Target, plasmid stabilization protein from Flavobacterium: MSYHLKIDEDAFKDIQDTFEWYELQLKGLGLRYKTQTKKQINDLKKDPYLFSIKYNSIRCRKIEKFPFLIHYEINEETKTVTVFAIFHTSRNPEIWKRNNK

Starting minibinder: DEEEIKRIGEIIMKLGEEEIEKFVKKLYERGFGKDDFLLLLLEAMEQNDEVAVYVLRAVFKQFSGKELEDLIEWYYKLLGDDFEETLEKVYQ

Predicted complex (target, then binder):
């Protein structure tokens, strides 16, 4: 059984901002980042419990080969995985203010 | 060229370390720089961590001094701990 996937507006912006930054560094690198990110977000539909809770009810998945974390939450009642943010791995969880409620 | 890097990646997956070293040297002589090798390293990291180590070690033989230091800083800035993990294995 597969979960429904929802990506918050802020997470879409995080993906786009990082894509643009990588493209400024080296043409084509942003596309590799974006492709990997989209794939690994989509993979959460099948196995969202694979990654542990890091704060509150939010789980994090490290994007393979790029230093970014997918921040998401599972709603088991609606069978929905919601992606809230894509943050760099160096960002301190205690200061992830956008997701701190 | 993205397609060229992918074809080169397919070739290096079939090679041992000594062969990869010779191949990287030829690419460097052909004009490949730190940008091209970053994409090749990323391609290798996506497929086989041991090959990624061989590629990075071979690349390090083509650069020296300030140029090598700048390359390491640049790769770390872009790839973070994934690059550092490969880098540690180069020195083992």
């Amino acid at each position: 059984m597969s979960y429904h996937l929802k990506i918050d507006e802020d997470a879409f912006k995080d993906i786009q901002d990082t894509f643009e930054w990588y493209e400024l560094q080296l043409k084509g690198l942003g596309l590799r980042y974006k492709t990997q990110t989209k794939k690994q977000i989509n993979d959460l539909k099948k196995d969202p419990y694979l990654f542990s809770i890091k704060y509150n009810s939010i789980r994090c998945r490290k994007i393979e080969k790029f230093p970014f974390l997918i921040h998401y939450e599972i709603n088991e009642e609606t069978k929905t995985v919601t992606v809230f943010a894509i943050f760099h791995t160096s960002r301190n969880p205690e200061i992830w203010k956008r997701n701190n409620k | 060229d993205e397609e060229e890097i992918k074809r080169i990646g397919e070739i290096i997956m079939k090679l041992g370390e000594e062969e990869i070293e010779k191949f990287v040297k030829k690419l460097y002589e052909r004009g490949f720089g730190k940008d091209d090798f970053l994409l090749l390293l990323l391609e290798a990291m996506e497929q086989n961590d041991e090959v990624a180590v061989y590629v990075l070690r071979a690349v390090f033989k083509q650069f020296s001094g300030k140029e090598l230091e700048d390359l390491i800083e640049w790769y770390y800035k872009l790839l973070g701990d994934d690059f550092e993990e490969t880098l540690e294995k180069v020195y083992q």

All structures and binding outcomes described here are computed, and none has been measured.

## Candidate 1

Binder Asp35 rests against target Leu26, Glu46 forms a salt bridge with target Arg32, and Lys77 lies against target Trp21. What does p.Asp35Ala + p.Glu46Asp + p.Lys77Arg do?

Prediction: The effect is neutral, and the starting design remains the baseline. Ala35 and Arg77 keep the same partners, while the shorter Asp46 only grazes target Arg32 and Lys65. That salt bridge may be dispensable.

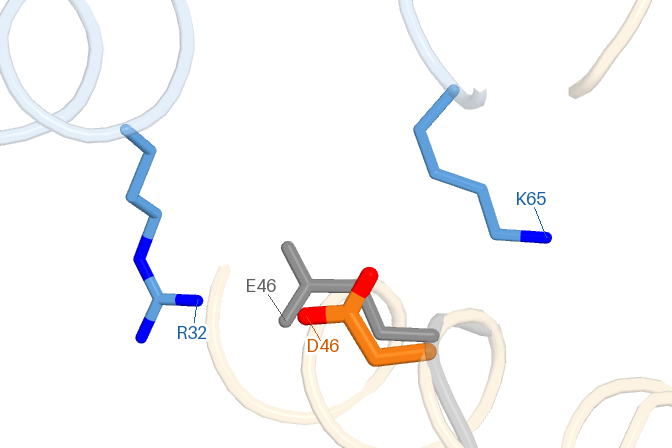
Binder p.Glu46Asp is shown with target Arg32 and Lys65, with the old side chain gray, the new one orange and target residues blue. Throughout, dashed lines are the polar contacts of just the one model drawn; a bond that most other predictions lack is treated as absent in the text.

## Candidate 2

Binder Gln47, Phe60 and Asp70, on helices 3, 4 and 5, have no lasting contact with the target. What follows from p.Gln47Arg + p.Phe60Leu + p.Asp70Glu?

Prediction: The predicted effect is positive, and this becomes the baseline. The new residues also stay off the target, but binder Glu43 now nestles against target Arg32. The benefit may be indirect, and no single mutation can be credited.

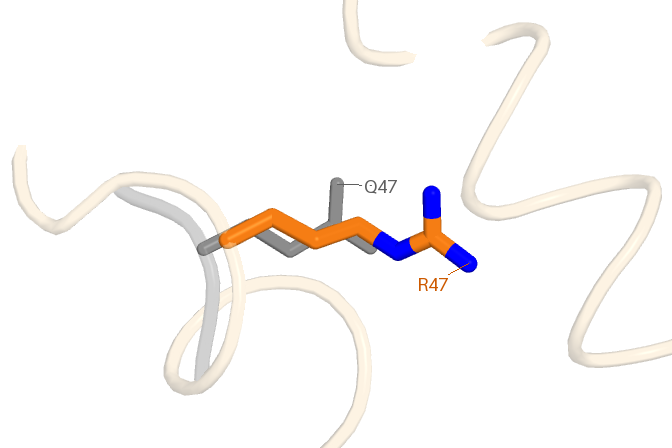
Binder p.Gln47Arg is shown, with no target residue near enough to draw.

## Candidate 3

Binder Leu38 touches target Leu26, Glu43 pairs with target Arg32, and Leu79 meets target Phe66. How does p.Leu38Val + p.Glu43Asp + p.Leu79Ile fare?

Prediction: A large predicted loss leaves the baseline unchanged. The binder cannot be placed reliably, so its new contacts are unknown. Each mutation preserves chemical class, which suggests that length or branching matters at one or more of these sites.

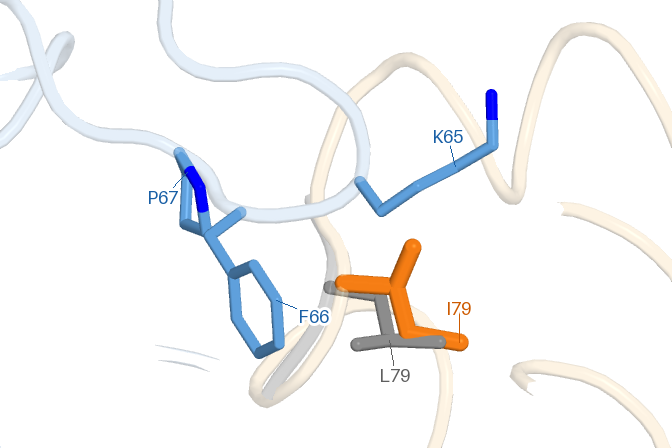
Binder p.Leu79Ile appears with target Lys65, Phe66 and Pro67.

## Candidate 4

Binder Glu2 and Glu43 both form salt bridges with target Arg32, while Leu79 sits against target Phe66. What is expected of p.Glu2Gln + p.Glu43Asp + p.Leu79Phe?

Prediction: The predicted effect is strongly negative, and the baseline stays. Gln2 and Asp43 only brush Arg32, while Phe79 contacts target Leu29 and Phe66. Binder Leu38 shifts from target Leu26 to Leu29, binder Trp74 leaves Leu26, and binder Asp82 loses its hydrogen bond to the Phe66 backbone. Both weaker charge pairing and rearrangement around the larger ring could contribute.

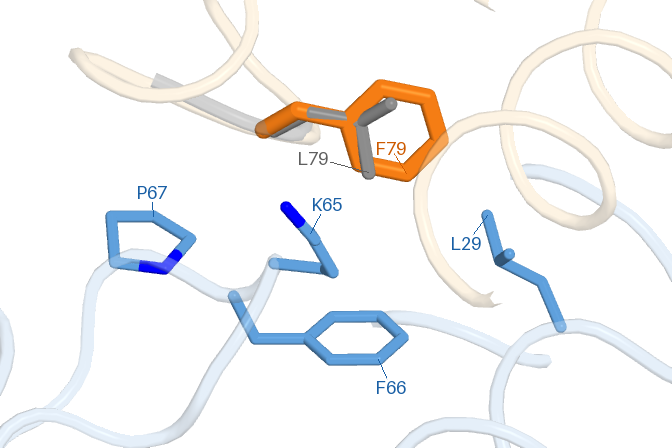
Binder p.Leu79Phe appears with target Leu29, Lys65, Phe66 and Pro67.

## Candidate 5

Binder Glu2 pairs with target Arg32, Met45 lies along target Lys65, and Leu79 touches target Phe66. What happens with p.Glu2Phe + p.Met45Ile + p.Leu79Val?

Prediction: The candidate is dropped after a large predicted loss. No dependable bound structure emerges. Phenylalanine cannot form a salt bridge, and isoleucine and valine, branched close to the backbone, may lack the reach of the residues they replace.

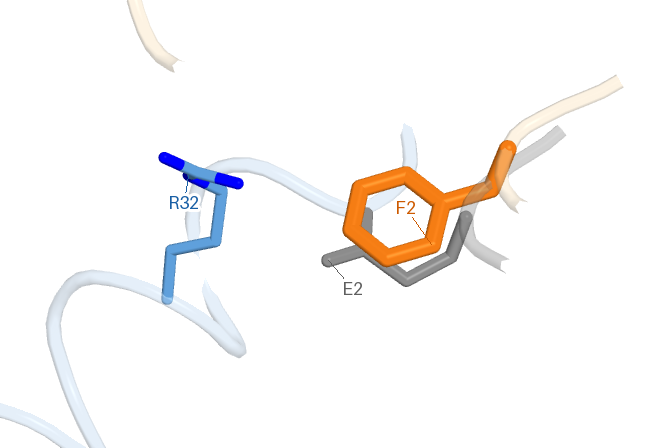
Binder p.Glu2Phe is drawn beside target Arg32.

## Candidate 6

On binder helix 3, Asp35 and Leu39 touch target Leu26, and on helix 5, Lys77 touches target Trp21. What does p.Asp35Gln + p.Leu39Gly + p.Lys77Tyr bring?

Prediction: The predicted effect is strongly negative, so the baseline holds. The bound arrangement is too uncertain to read. Glycine is a plausible cause, since it removes a hydrophobic side chain and tends to destabilize helices, but it is not tested alone.

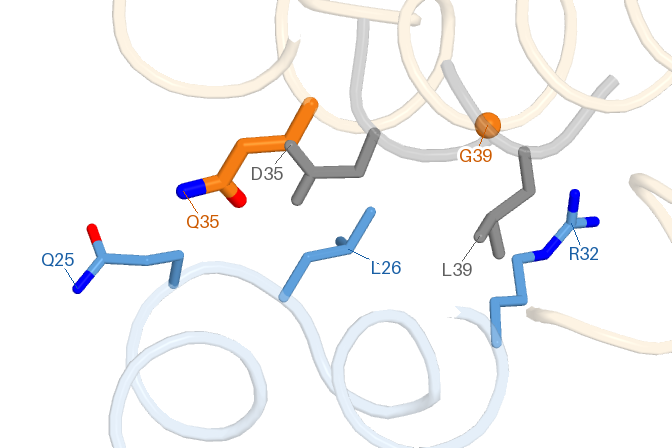
Binder p.Leu39Gly + p.Asp35Gln is shown with target Gln25, Leu26 and Arg32.

## Candidate 7

Binder Leu38, Glu43 and Leu79 contact target Leu26, Arg32 and Phe66, respectively. How does the design respond to p.Leu38Lys + p.Glu43Lys + p.Leu79Gly?

Prediction: There is a large predicted loss, and nothing carries forward. With no trustworthy placement, only general chemistry offers reasons: Lys43 could repel Arg32, Lys38 brings charge to a hydrophobic contact, and Gly79 has no side chain to cover Phe66.

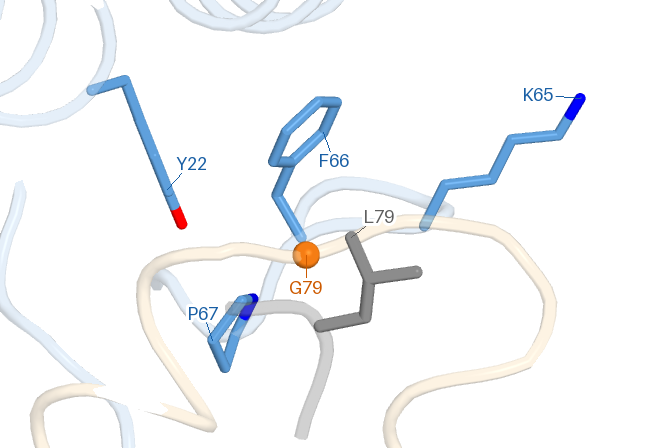
Binder p.Leu79Gly appears with target Tyr22, Lys65, Phe66 and Pro67.

## Candidate 8

Binder Trp74 leans on target Leu26, whereas binder Lys26 and Leu71 have no regular target partner. What is the effect of p.Lys26Glu + p.Leu71Phe + p.Trp74Lys?

Prediction: The predicted effect is negative, and the baseline is kept. Lys74 only skims target Gln25, the other new residues stay off the target, and binder Glu43 fits less closely against target Arg32. Losing the broad tryptophan ring beside Leu26 probably contributes.

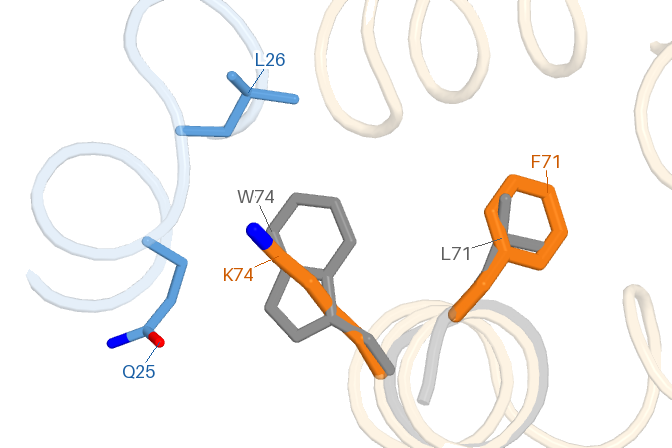
Binder p.Trp74Lys + p.Leu71Phe is drawn with target Gln25 and Leu26.

## Candidate 9

In the current baseline, binder Glu46 only grazes target Arg32, and binder Glu10 and Glu70 make no persistent target contact. What does p.Glu10Asp + p.Glu46Gln + p.Glu70Asp do?

Prediction: A predicted gain makes this the baseline, with position 70 back to its starting residue. Gln46 hydrogen-bonds to Arg32, while neither aspartate engages the target. A neutral amide may suit an arginine already paired with binder Glu2 and Glu43, though its contribution is not isolated.

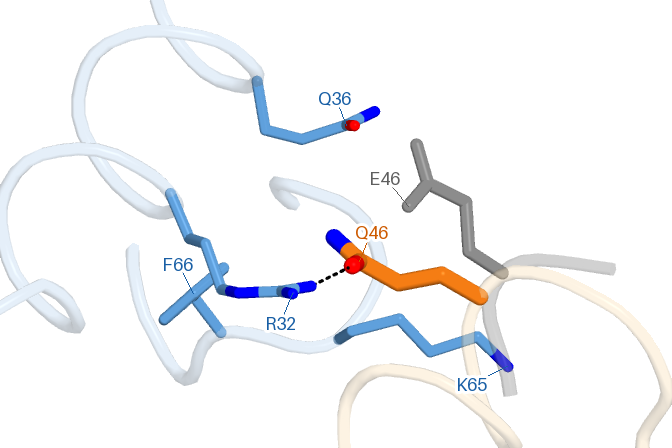
Binder p.Glu46Gln is shown with target Arg32, Gln36, Lys65 and Phe66.

## Candidate 10

Binder Glu43 and Asp49 form salt bridges with target Arg32 and Lys65, respectively, and binder Leu79 meets target Phe66. What comes of p.Glu43Leu + p.Asp49Glu + p.Leu79Ala?

Prediction: The predicted loss is large, and the baseline stands. The complex is too uncertain to assign contacts. Leucine cannot pair with a charge, and alanine probably leaves Phe66 poorly covered.

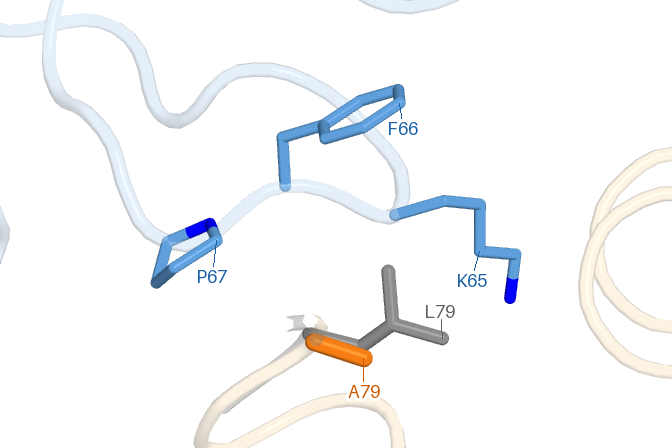
Binder p.Leu79Ala appears with target Lys65, Phe66 and Pro67.

## Candidate 11

Binder Glu2 pairs with target Arg32, while binder Asp35 and Trp74 touch target Leu26. How does p.Glu2Gln + p.Asp35Trp + p.Trp74Asp compare with the baseline?

Prediction: Its predicted effect is strongly negative, and it is set aside. No reliable binding geometry is found. Exchanging tryptophan and aspartate may disrupt the fit around Leu26, while Gln2 gives up a charge that complements Arg32.

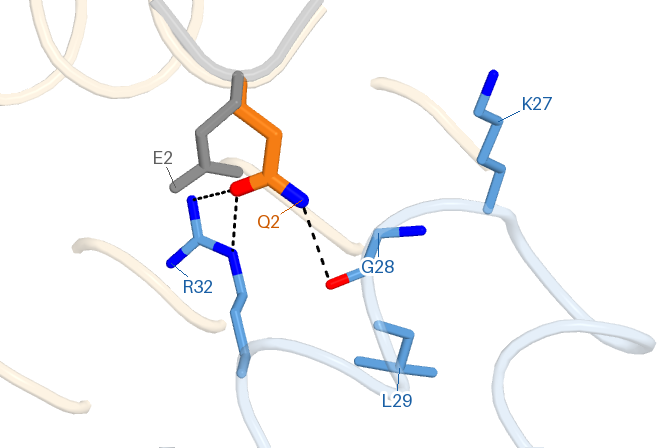
Binder p.Glu2Gln is drawn with target Lys27, Gly28, Leu29 and Arg32.

## Candidate 12

Target Arg32 has a salt bridge with binder Glu2 and a hydrogen bond with binder Gln46. Binder Asp82 pairs with target Lys62 and touches target Lys65. What follows from p.Glu2Lys + p.Gln46Met + p.Asp82Glu?

Prediction: A large predicted loss keeps the baseline in place. Lys2 merely brushes target Gly28 and Leu31, Met46 settles against target Gln36 and Lys65, and Glu82 retains the contacts of Asp82. The loss of polar partners for Arg32 is the likeliest explanation.

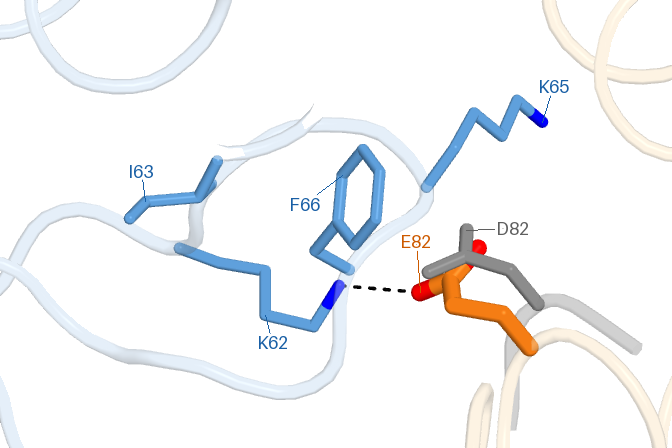
Binder p.Asp82Glu is shown with target Lys62, Ile63, Lys65 and Phe66.

## Candidate 13

Binder Ile5 lightly touches target Arg32, and binder Asp35 and Leu38 sit against target Leu26. What is expected of p.Ile5Phe + p.Asp35Asn + p.Leu38Met?

Prediction: The predicted effect is negative, so the candidate is not kept. Phe5 still only grazes Arg32, and Asn35 and Met38 still meet Leu26. The contacts do not explain the result.

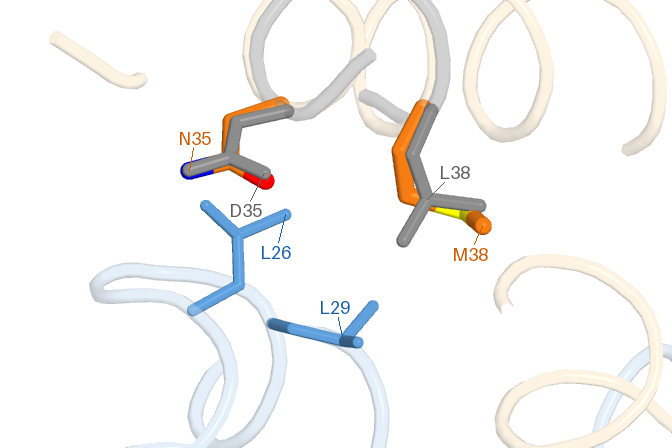
Binder p.Leu38Met + p.Asp35Asn appears with target Leu26 and Leu29.

## Candidate 14

Binder Glu2 pairs with target Arg32, Leu38 touches target Leu26, and Glu84 on helix 6 has no stable target contact. What happens with p.Glu2Asp + p.Leu38Met + p.Glu84Leu?

Prediction: The result is a predicted gain, and all three mutations enter the baseline. Asp2 keeps the salt bridge, Met38 stays against Leu26, and Leu84 remains off the target. Binder Leu39 now also reaches target Leu29, which may improve the hydrophobic fit. Met38 is also part of the predicted loss in candidate 13, so the accompanying mutations appear to matter.

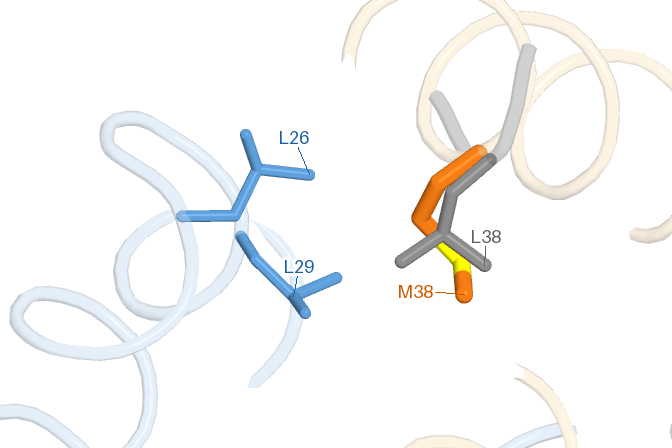
Binder p.Leu38Met is drawn with target Leu26 and Leu29.

## Candidate 15

Binder Leu42 contacts target Arg32 and Phe66, binder Trp74 rests on target Leu26, and binder Val90 has no consistent target partner. What does p.Leu42Val + p.Trp74Lys + p.Val90Ala do?

Prediction: It brings a predicted loss, and the baseline remains. Val42 only skims target Leu29, Arg32 and Phe66, Lys74 hydrogen-bonds to the backbone of target Gln25, and Ala90 stays off the target. The new bond apparently fails to offset the reduced hydrophobic contact.

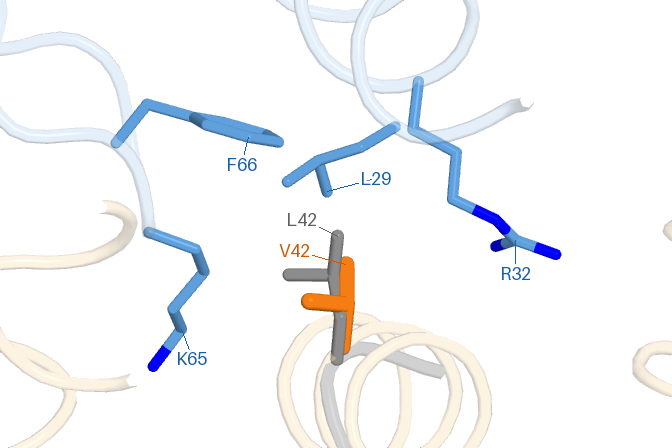
Binder p.Leu42Val is shown with target Leu29, Arg32, Lys65 and Phe66.

## Candidate 16

Binder Arg30 on helix 2 and Asn48 in a loop make no lasting target contact, while Leu42 lies against target Arg32 and Phe66. How does p.Arg30Asn + p.Leu42Val + p.Asn48Ser fare?

Prediction: The predicted effect is strongly negative, leaving the baseline as it is. Val42 keeps both partners, and Asn30 and Ser48 gain none. However, binder Gln46 loses its hydrogen bond to Arg32, and binder Lys77 leaves target Trp21. The mutations may shift how the binder sits, though valine's share is unclear.

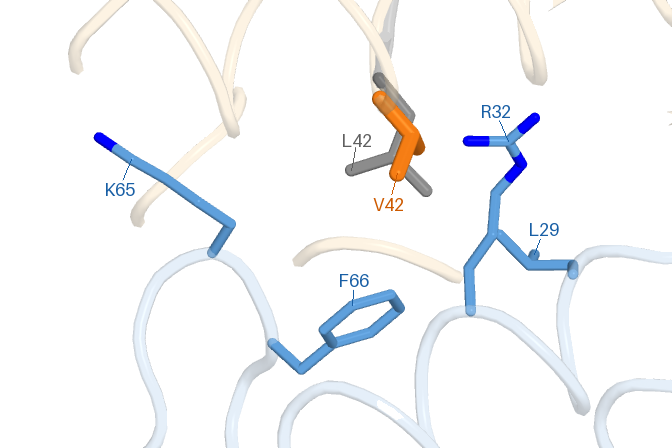
Binder p.Leu42Val appears beside target Leu29, Arg32, Lys65 and Phe66.

## Candidate 17

Binder Ile8, Tyr28 and Tyr91, on helices 1, 2 and 6, lack persistent target contacts. What is the effect of p.Ile8Leu + p.Tyr28Arg + p.Tyr91Arg?

Prediction: Predicted binding is essentially unchanged, and the baseline is retained. None of the replacements engages the target, which may be why they are tolerated.

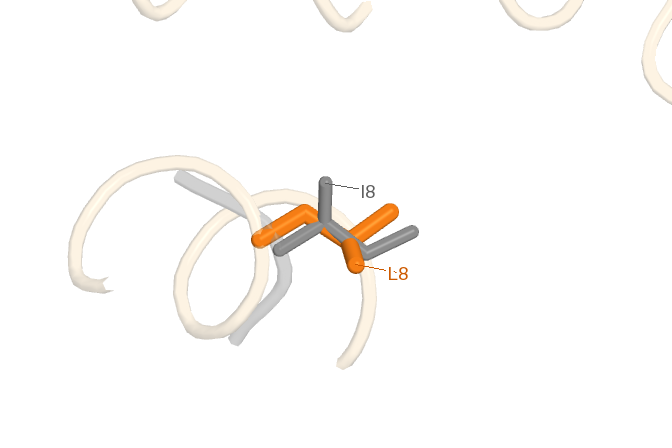
Binder p.Ile8Leu is shown, with no target residue close enough to include.

## The final design and what the target favors

Candidate 14 is the best overall, with a large predicted gain over the start and a confidently modelled interface. It carries p.Glu2Asp + p.Glu10Asp + p.Leu38Met + p.Glu46Gln + p.Gln47Arg + p.Phe60Leu + p.Glu84Leu.

Final sequence: DDEEIKRIGDIIMKLGEEEIEKFVKKLYERGFGKDDFMLLLLEAMQRNDEVAVYVLRAVLKQFSGKELEDLIEWYYKLLGDDFLETLEKVYQ

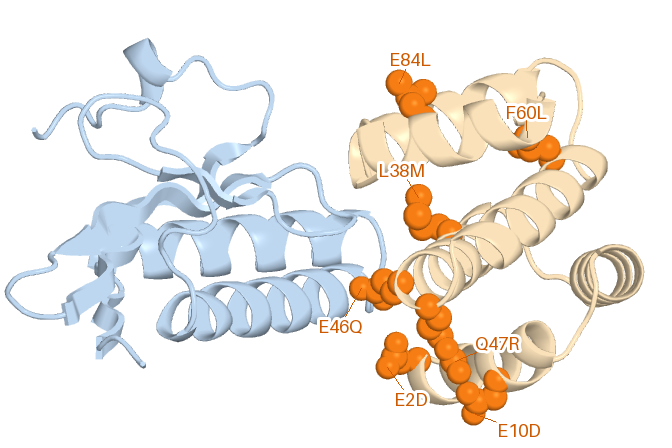
The whole final complex shows the target in pale blue and the binder in pale orange, with side chains that differ from the start as orange spheres.

Because mutations come in groups, the preferences at single positions are inferences. Around target Arg32, the predictions favor an acidic residue at binder position 2, glutamate at 43 and a hydrogen-bonding glutamine at 46. Binder Asp49 and Asp82 extend this charge matching to target Lys65 and Lys62, respectively.

The predictions also favor substantial hydrophobic side chains of the appropriate shape. Target Leu26 is met by binder methionine or leucine at 38, Leu39 and Trp74, with Asp35 alongside. Binder Leu42 and Leu79 cover target Phe66, and binder Met45 lies along target Lys65. Binder Leu78, never mutated here, contacts target Trp21, Tyr22, Gln25 and Leu29, while a long basic side chain at binder position 77 rests on Trp21.

The changes to avoid, by these predictions, are removing or reversing the charge at binder position 2 or 43, shortening Glu43, shrinking Leu39 or Leu42, and replacing Trp74 with a charged residue. Every candidate that replaces Leu79, even with isoleucine, shows a large predicted loss, so the predictions favor keeping leucine there.